# Nanobody substitutions against an ArnR1-like winged helix-turn-helix protein

The target is an ArnR1-like winged helix-turn-helix domain-containing protein from an unclassified Methanosphaera, and the sequence used may be just one domain of it.

Target sequence: MVMDITKSILRSLLVNQEVGTIISSKKFNKLQIWKEEVTPYLEKLQNMGYIDSYRKSMGIKFKILKPISLNTISNL

Starting nanobody (VHH): QVQLQESGGGVVGPGGSLRLACAFSGRVSLINYVAWFRQTPGEERDFVAAISYRSGSASYGDFVEGRFTITRDNAKNTVNLQMNFLKPEDTADYYCAAILKISPDTREGYWGQGTQVTVSS

Co-folded model of the target and the binder:
């Protein structure tokens, strides 16, 4: 139940993003209300090579390294 | 432990407005987050908006572009979604969802049954 809601947020955030896109900290900060729920999945995606996270002056940002599909998120 | 009921869906012309409500009953004191999602046939549910019960902060999907506003009414145990400047692509079933924080490591999620919004020319 909880994982379905969290995966729905991740699909909206990450699916259909072009490779090389940097998810803005402003958009991600607004989704920080989900931080505890999304962080484990973001770590999995980074370990699998789909995203790369950076520490920047305005916090952590993500770069899309590989296309993320609906199946990518569903299989997390 | 929490029941959710959506209301306020209907048919409206392009540029119109609708106000959706999600009413909660049961263990409402445990609600941590409430969100709205939408779904068209054959697609996954898409994030629309969320509100934190602890901070009152709201977040929106990019397609909203300032047209929708999520608010809560603690006295009535409802969360509302005001939808303005509706477009045909906003046509979907709209679902509310609640995440309850049972303990530091335990969450439970609940979905409503949905309310249809149709925007037609």

Residues are numbered sequentially along each chain, not by an antibody scheme. The site includes the target's first helix, with its hydrophobic I5 and I9, and the stretch from K27 to E37, which mixes charged and nonpolar side chains. The nanobody meets it with both framework and CDR residues.

All structures and effects here come from a prediction model, and real binding may differ. Each round changes the incumbent, the best design so far, and is compared with it.

## Round 1: I51L

I51L has a neutral predicted effect, and the starting design remains the incumbent. Isoleucine and leucine at this CDR2 position both only graze the target's I33, so moving the side chain's branch point changes little.

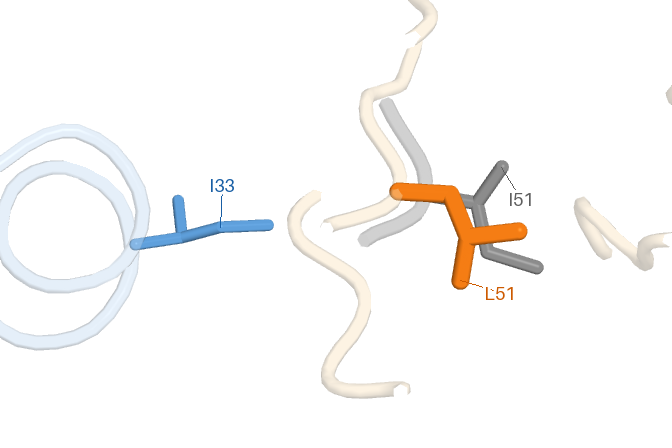
I51L beside the target's I33, with the old side chain in gray, the new one in orange and target residues in blue. In every panel, a dashed line is a polar contact in that particular model; the text goes by what most predictions agree on, which may be fewer bonds.

## Round 2: S59E+A98I+G109M

S59E+A98I+G109M makes a far poorer predicted binder and is dropped. In the incumbent, S59 in CDR2 hydrogen-bonds to the backbone of the target's K30, while A98 and G109 in CDR3 lie at the edge of the target's I5. The variant cannot be placed reliably on the target. All the new side chains are larger, so crowding is plausible, but no single substitution can be blamed.

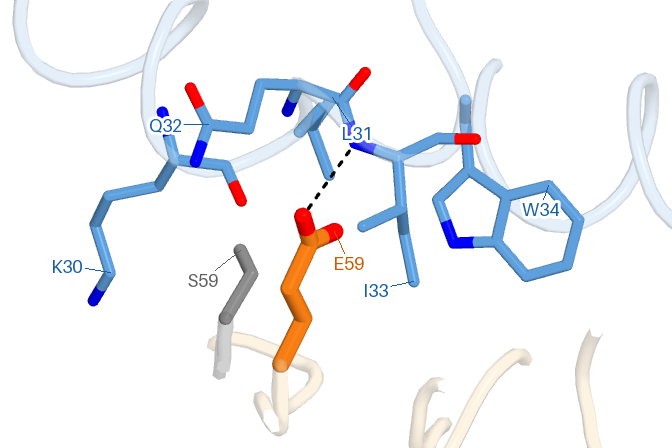
S59E with the target's K30, L31, Q32, I33 and W34.

## Round 3: A50Y

The predicted effect of A50Y is negative, so alanine stays. This small CDR2 residue rests against the target's W34, and with tyrosine the binding position becomes uncertain. A phenol ring probably needs more room than the spot offers.

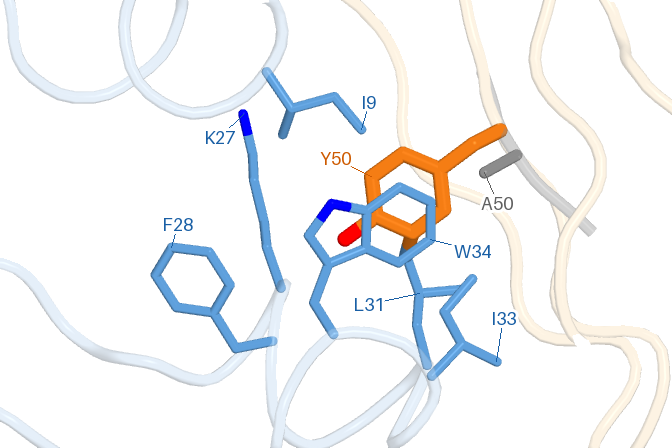
A50Y with the target's I9, K27, F28, L31, I33 and W34.

## Round 4: G109I

G109I has a strongly negative predicted effect and is discarded. G109 brushes the target's M1, V2 and I5, and the isoleucine variant gives no dependable complex. Despite those nonpolar neighbours, a branched hydrophobic side chain appears to fit badly here.

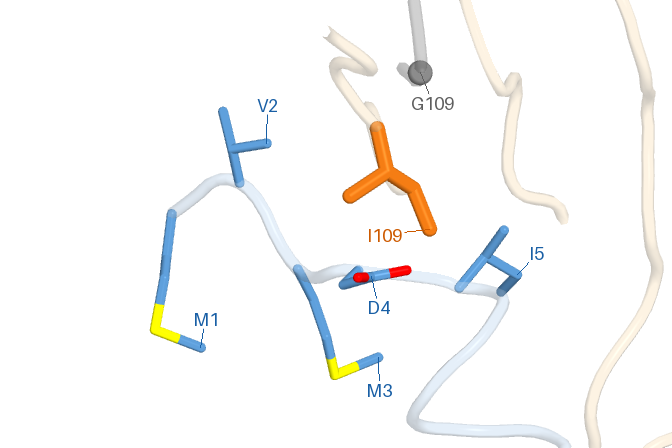
G109I with the target's M1 through I5.

## Round 5: K101R+R107K+G109L

With K101R+R107K+G109L, the design is a much poorer predicted binder, and the incumbent stands. In CDR3, K101 forms a salt bridge with the target's E36, and R107 pairs with both E36 and E37. The substitutions keep those positive charges, yet the model finds no trustworthy arrangement. Another hydrophobic residue at 109 is a suspect, although the changed shapes of the basic side chains could also matter.

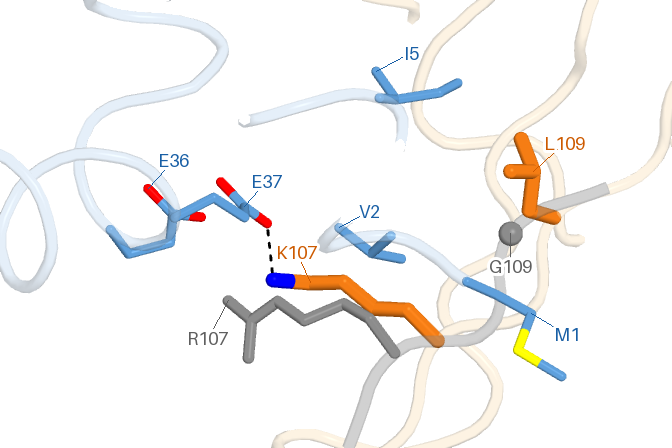
R107K and G109L with the target's M1, V2, I5, E36 and E37.

## Round 6: R107P

R107P is a poorer predicted binder and is not kept. Arginine contacts the target's V2 and bridges to its E36 and E37, whereas the proline variant has no well-defined docking. Proline removes the charge and constrains the CDR3 backbone, and either could be responsible.

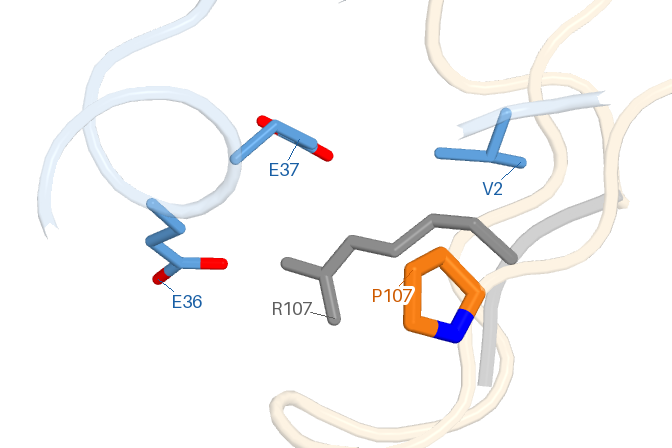
R107P with the target's V2, E36 and E37.

## Round 7: A97Y

For A97Y the predicted effect is strongly negative, and alanine is retained. A97, at the base of CDR3, sits directly against the target's I5. With tyrosine the complex is no longer modelled convincingly, probably because the ring takes space that the target's helix needs.

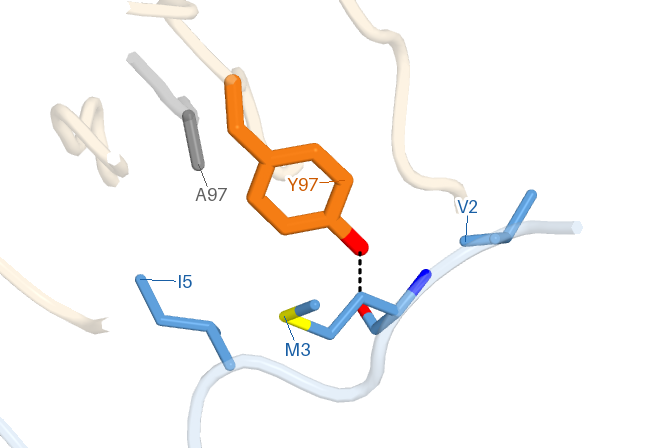
A97Y with the target's V2, M3 and I5.

## Round 8: G109N

G109N is a better predicted binder and becomes the incumbent. Where glycine only skimmed the target, asparagine lies against the target's I5 and hydrogen-bonds to its backbone. Backbone NH groups at the start of a helix lack their usual partners, which may explain why a small amide suits this position when the hydrophobic replacements do not.

The binder's R45 also gains a backbone hydrogen bond to the target's R11, and the binder's W111 bonds to the backbone of the target's M3. In exchange, the binder's A35 leaves the target's W34, and the binder's D62 loses its salt bridge to the target's K27.

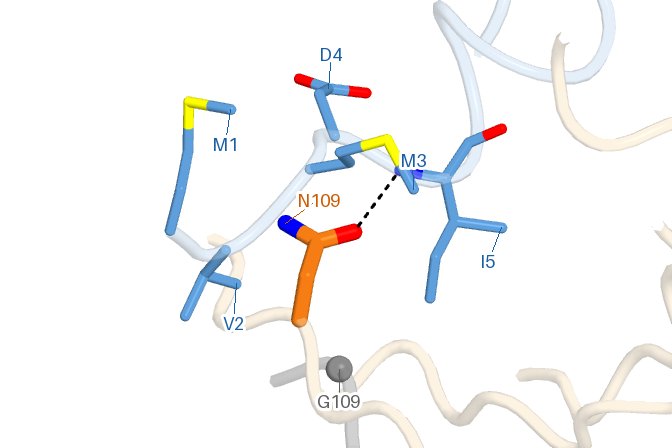
G109N with the target's M1 through I5.

## Round 9: R107Q

R107Q yields a far poorer predicted binder, so arginine stays. Glutamine is long and polar but cannot reproduce the salt bridges to the target's E36 and E37, and the variant's placement is unreliable. Since glutamine lacks proline's backbone constraint, the lost charge is the likeliest common cause.

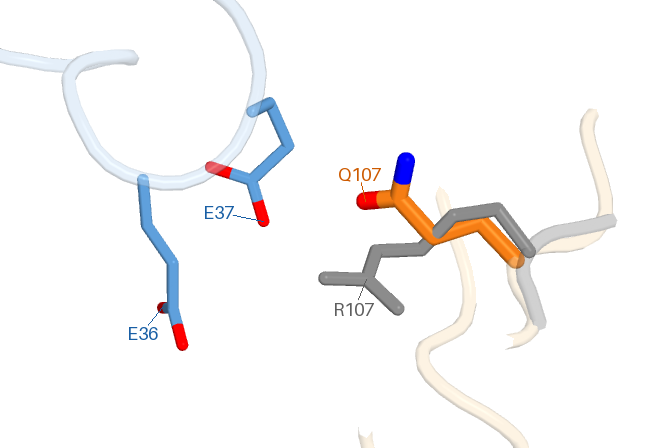
R107Q with the target's E36 and E37.

## Round 10: S57W+A58V+R107K

The predicted effect of S57W+A58V+R107K is negative, and the set is rejected. In CDR2, serine 57 and alanine 58 are marginal neighbours of the target's I33. Tryptophan only grazes the target's Q32 and I33, and valine makes no consistent contact.

Lysine at 107 keeps the salt bridge to the target's E37 but not to E36. The binder's K101 also loses E36, and its N109 loses the bond to the target's I5 backbone. Arginine's broader charged group may span the acidic pair better, though this round does not isolate it.

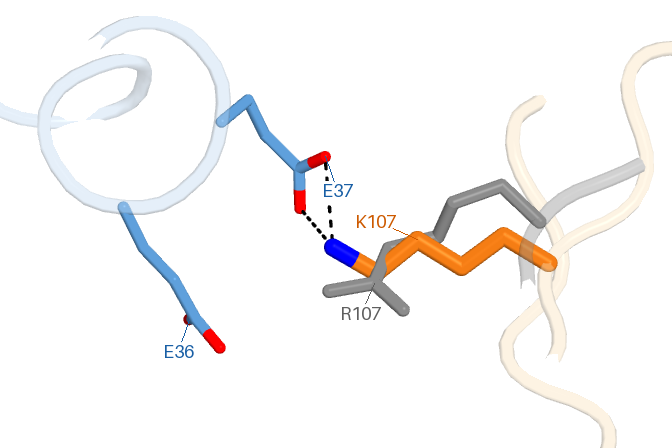
R107K with the target's E36 and E37.

## Round 11: I99L

I99L has a positive predicted effect and is carried forward. Isoleucine at this CDR3 position touches the target's I5 and W34, while leucine lies against E37 instead. The binder's Y33 trades its hydrogen bond to the target's I33 backbone for one to T6 and gains contact with I5. The salt bridge from the binder's D62 to the target's K27 returns. As the size and hydrophobicity of residue 99 are unchanged, the gain probably comes from a shape that lets the interface settle differently.

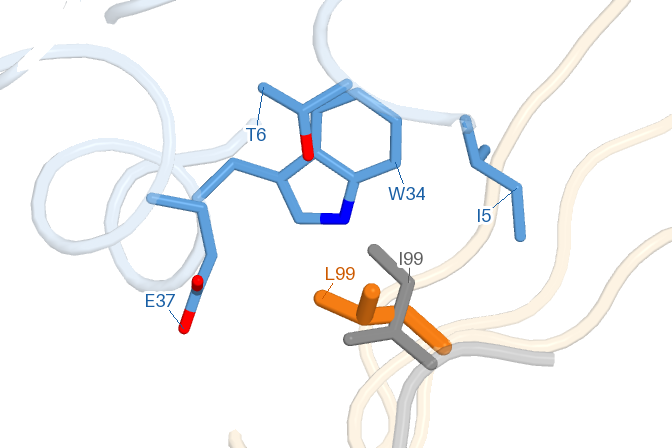
I99L with the target's I5, T6, W34 and E37.

## Round 12: Y33L+S55K+S57G

Y33L+S55K+S57G gives a better predicted binder and takes over as the incumbent. Tyrosine 33 in CDR1 contacts the target's I5, W34 and E37 and hydrogen-bonds to T6. Leucine gives these up for nonpolar contact with the target's L31 and I33. In CDR2, lysine 55 reaches the target's Q32, where serine only skimmed I33. Position 57 stays at the fringe of the target's K30 and L31.

The binder's A50 now meets the target's L31, and the backbone of its Y60 bonds to the target's K27. The binder's S52 loses the target's I33, and its R54 loses a salt bridge to E36. A closer fit around L31 may outweigh the losses, but the credit belongs to the set as a whole.

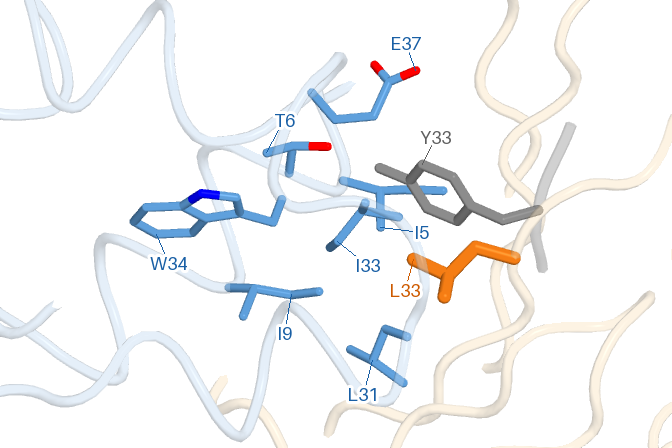
Y33L with the target's I5, T6, I9, L31, I33, W34 and E37.

## Round 13: A35T+K55R+S59P

A35T+K55R+S59P is a poorer predicted binder and is set aside. Threonine 35 in CDR1 gains contact with the target's I9, where alanine only approached I5, but arginine 55 has a weaker hold on the target's Q32 than lysine. Proline 59 keeps the target's L31 while losing serine's contact with K27, including the hydrogen bond to its backbone. Proline has no donor for that bond, which may contribute to the decline.

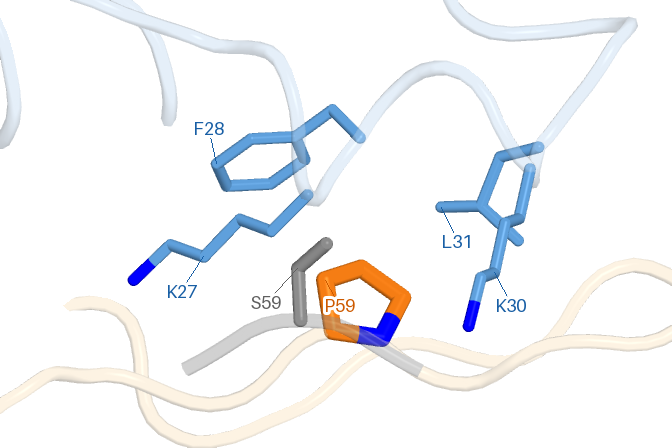
S59P with the target's K27, F28, K30 and L31.

## Round 14: L33Q+A58S+K101S

L33Q+A58S+K101S has a large negative predicted effect and is not adopted. The variant cannot be positioned with any certainty. Glutamine puts a polar group where leucine met the target's L31 and I33, and serine 101 cannot form lysine's salt bridge to the target's E36. Either seems a likelier cause than the change at the peripheral A58, but they are not tested separately.

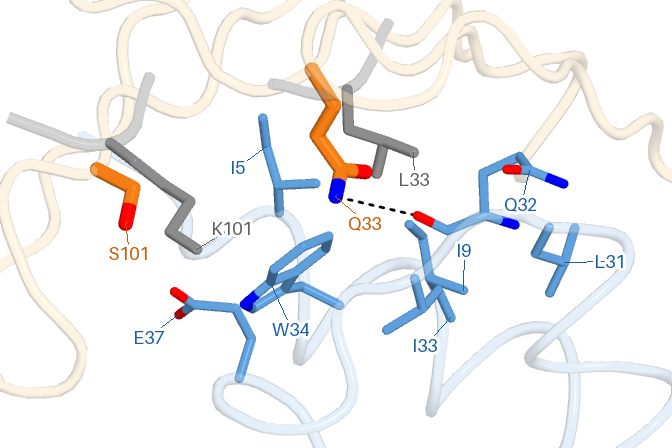
L33Q and K101S with the target's I5, I9, L31, Q32, I33, W34 and E37.

## Round 15: S59Y

S59Y alone makes a much poorer predicted binder, so serine is kept. Tyrosine still touches the target's L31 but loses K27 and the hydrogen bond to its backbone. The binder's Y60 also loses K27, and its A50 loses L31, although its R54 regains the target's E36. The ring probably pushes this edge of the interface apart. A need for a small hydrogen-bond donor would also fit the glutamate and proline variants.

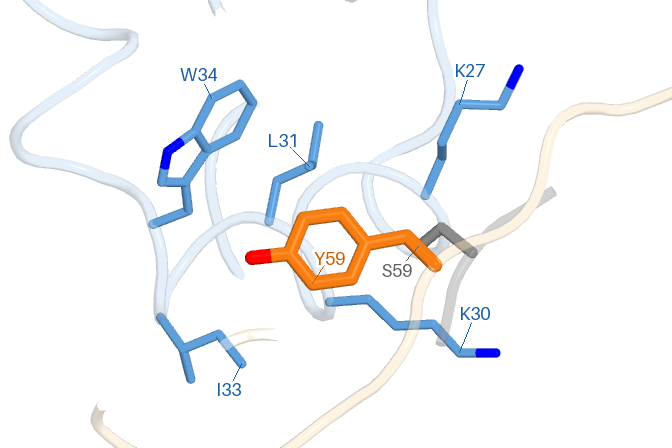
S59Y with the target's K27, K30, L31, I33 and W34.

## Round 16: L99N

The predicted effect of L99N is negative, leaving leucine in place. Asparagine contacts the target's I5 instead of E37. The binder's N32 gains a hydrogen bond to E37, but its E44 and S52 lose contact with the target's R11 and L31, respectively. Isoleucine also touched I5 and also fared worse than leucine, so leucine's particular fit may matter as well as its nonpolar character.

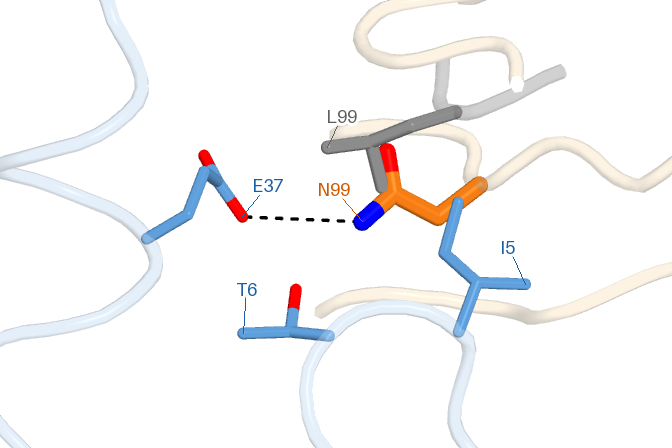
L99N with the target's I5, T6 and E37.

## Round 17: G57Y

G57Y results in a poorer predicted binder, and glycine remains. Tyrosine makes fuller contact with the target's K30 than glycine does, so the contacts do not explain the loss. The loop may disfavor bulk here, which would also fit the tryptophan variant.

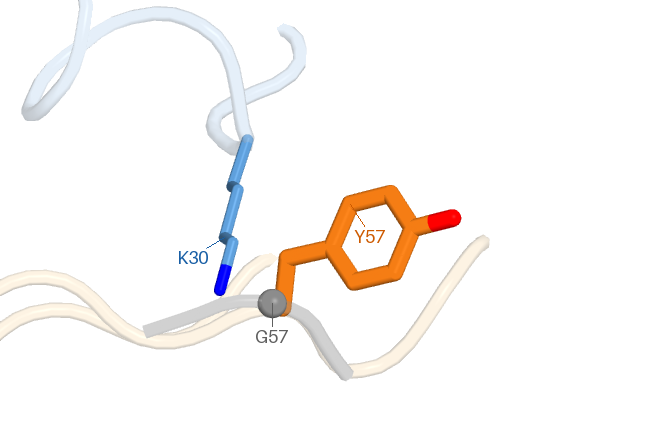
G57Y with the target's K30.

## Round 18: N32V

N32V leaves predicted binding about the same, and the incumbent is unchanged. Asparagine in CDR1 only brushes the target's I33, and valine makes no lasting contact, so little seems to depend on this side chain.

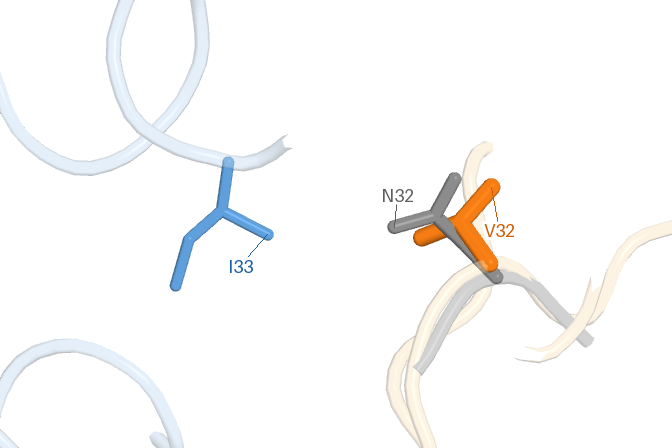
N32V with the target's I33.

## The final design

The best design carries Y33L+S55K+S57G+I99L+G109N. It is a far better predicted binder than the starting nanobody, and its interface is modelled with confidence.

Final sequence: QVQLQESGGGVVGPGGSLRLACAFSGRVSLINLVAWFRQTPGEERDFVAAISYRKGGASYGDFVEGRFTITRDNAKNTVNLQMNFLKPEDTADYYCAALLKISPDTRENYWGQGTQVTVSS

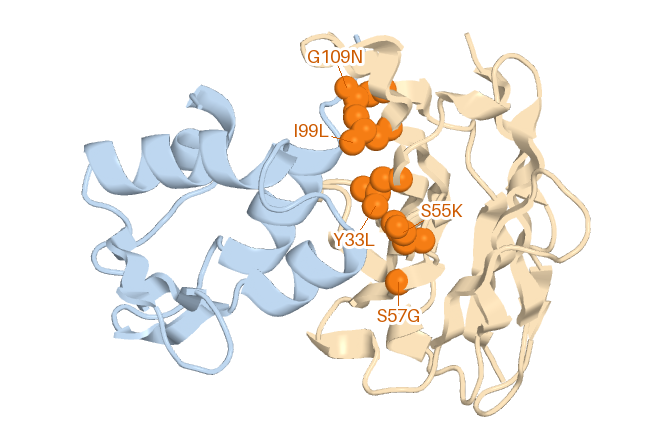
The final complex, with the target in pale blue, the binder in pale orange and side chains that differ from the start as orange spheres.

## What the target wants from a binder

At the target's first helix, the predictions favor nonpolar cover for I5 and I9, supplied by the binder's F37, F47, A97 and W111. These framework aromatics are never varied, so their role is inferred from contacts alone. Position 109 does best with asparagine, which bonds to the target's I5 backbone.

Around the target's K27 to I33, the favored binder has small residues at 50 and 59, with serine 59 bonding to the K27 backbone and D62 pairing with its charge. Leucine 33, lysine 55 and glycine 57 are supported as a group. The target's acidic E36 and E37 call for positive charge, most clearly the binder's R107, alongside K101 and a leucine at 99.

The predictions disfavor aromatic bulk at binder positions 50, 57, 59 and 97, hydrophobic side chains at 109, asparagine at 99 and loss of charge at 107. The substitutions tried at the peripheral positions 32 and 51 make little predicted difference.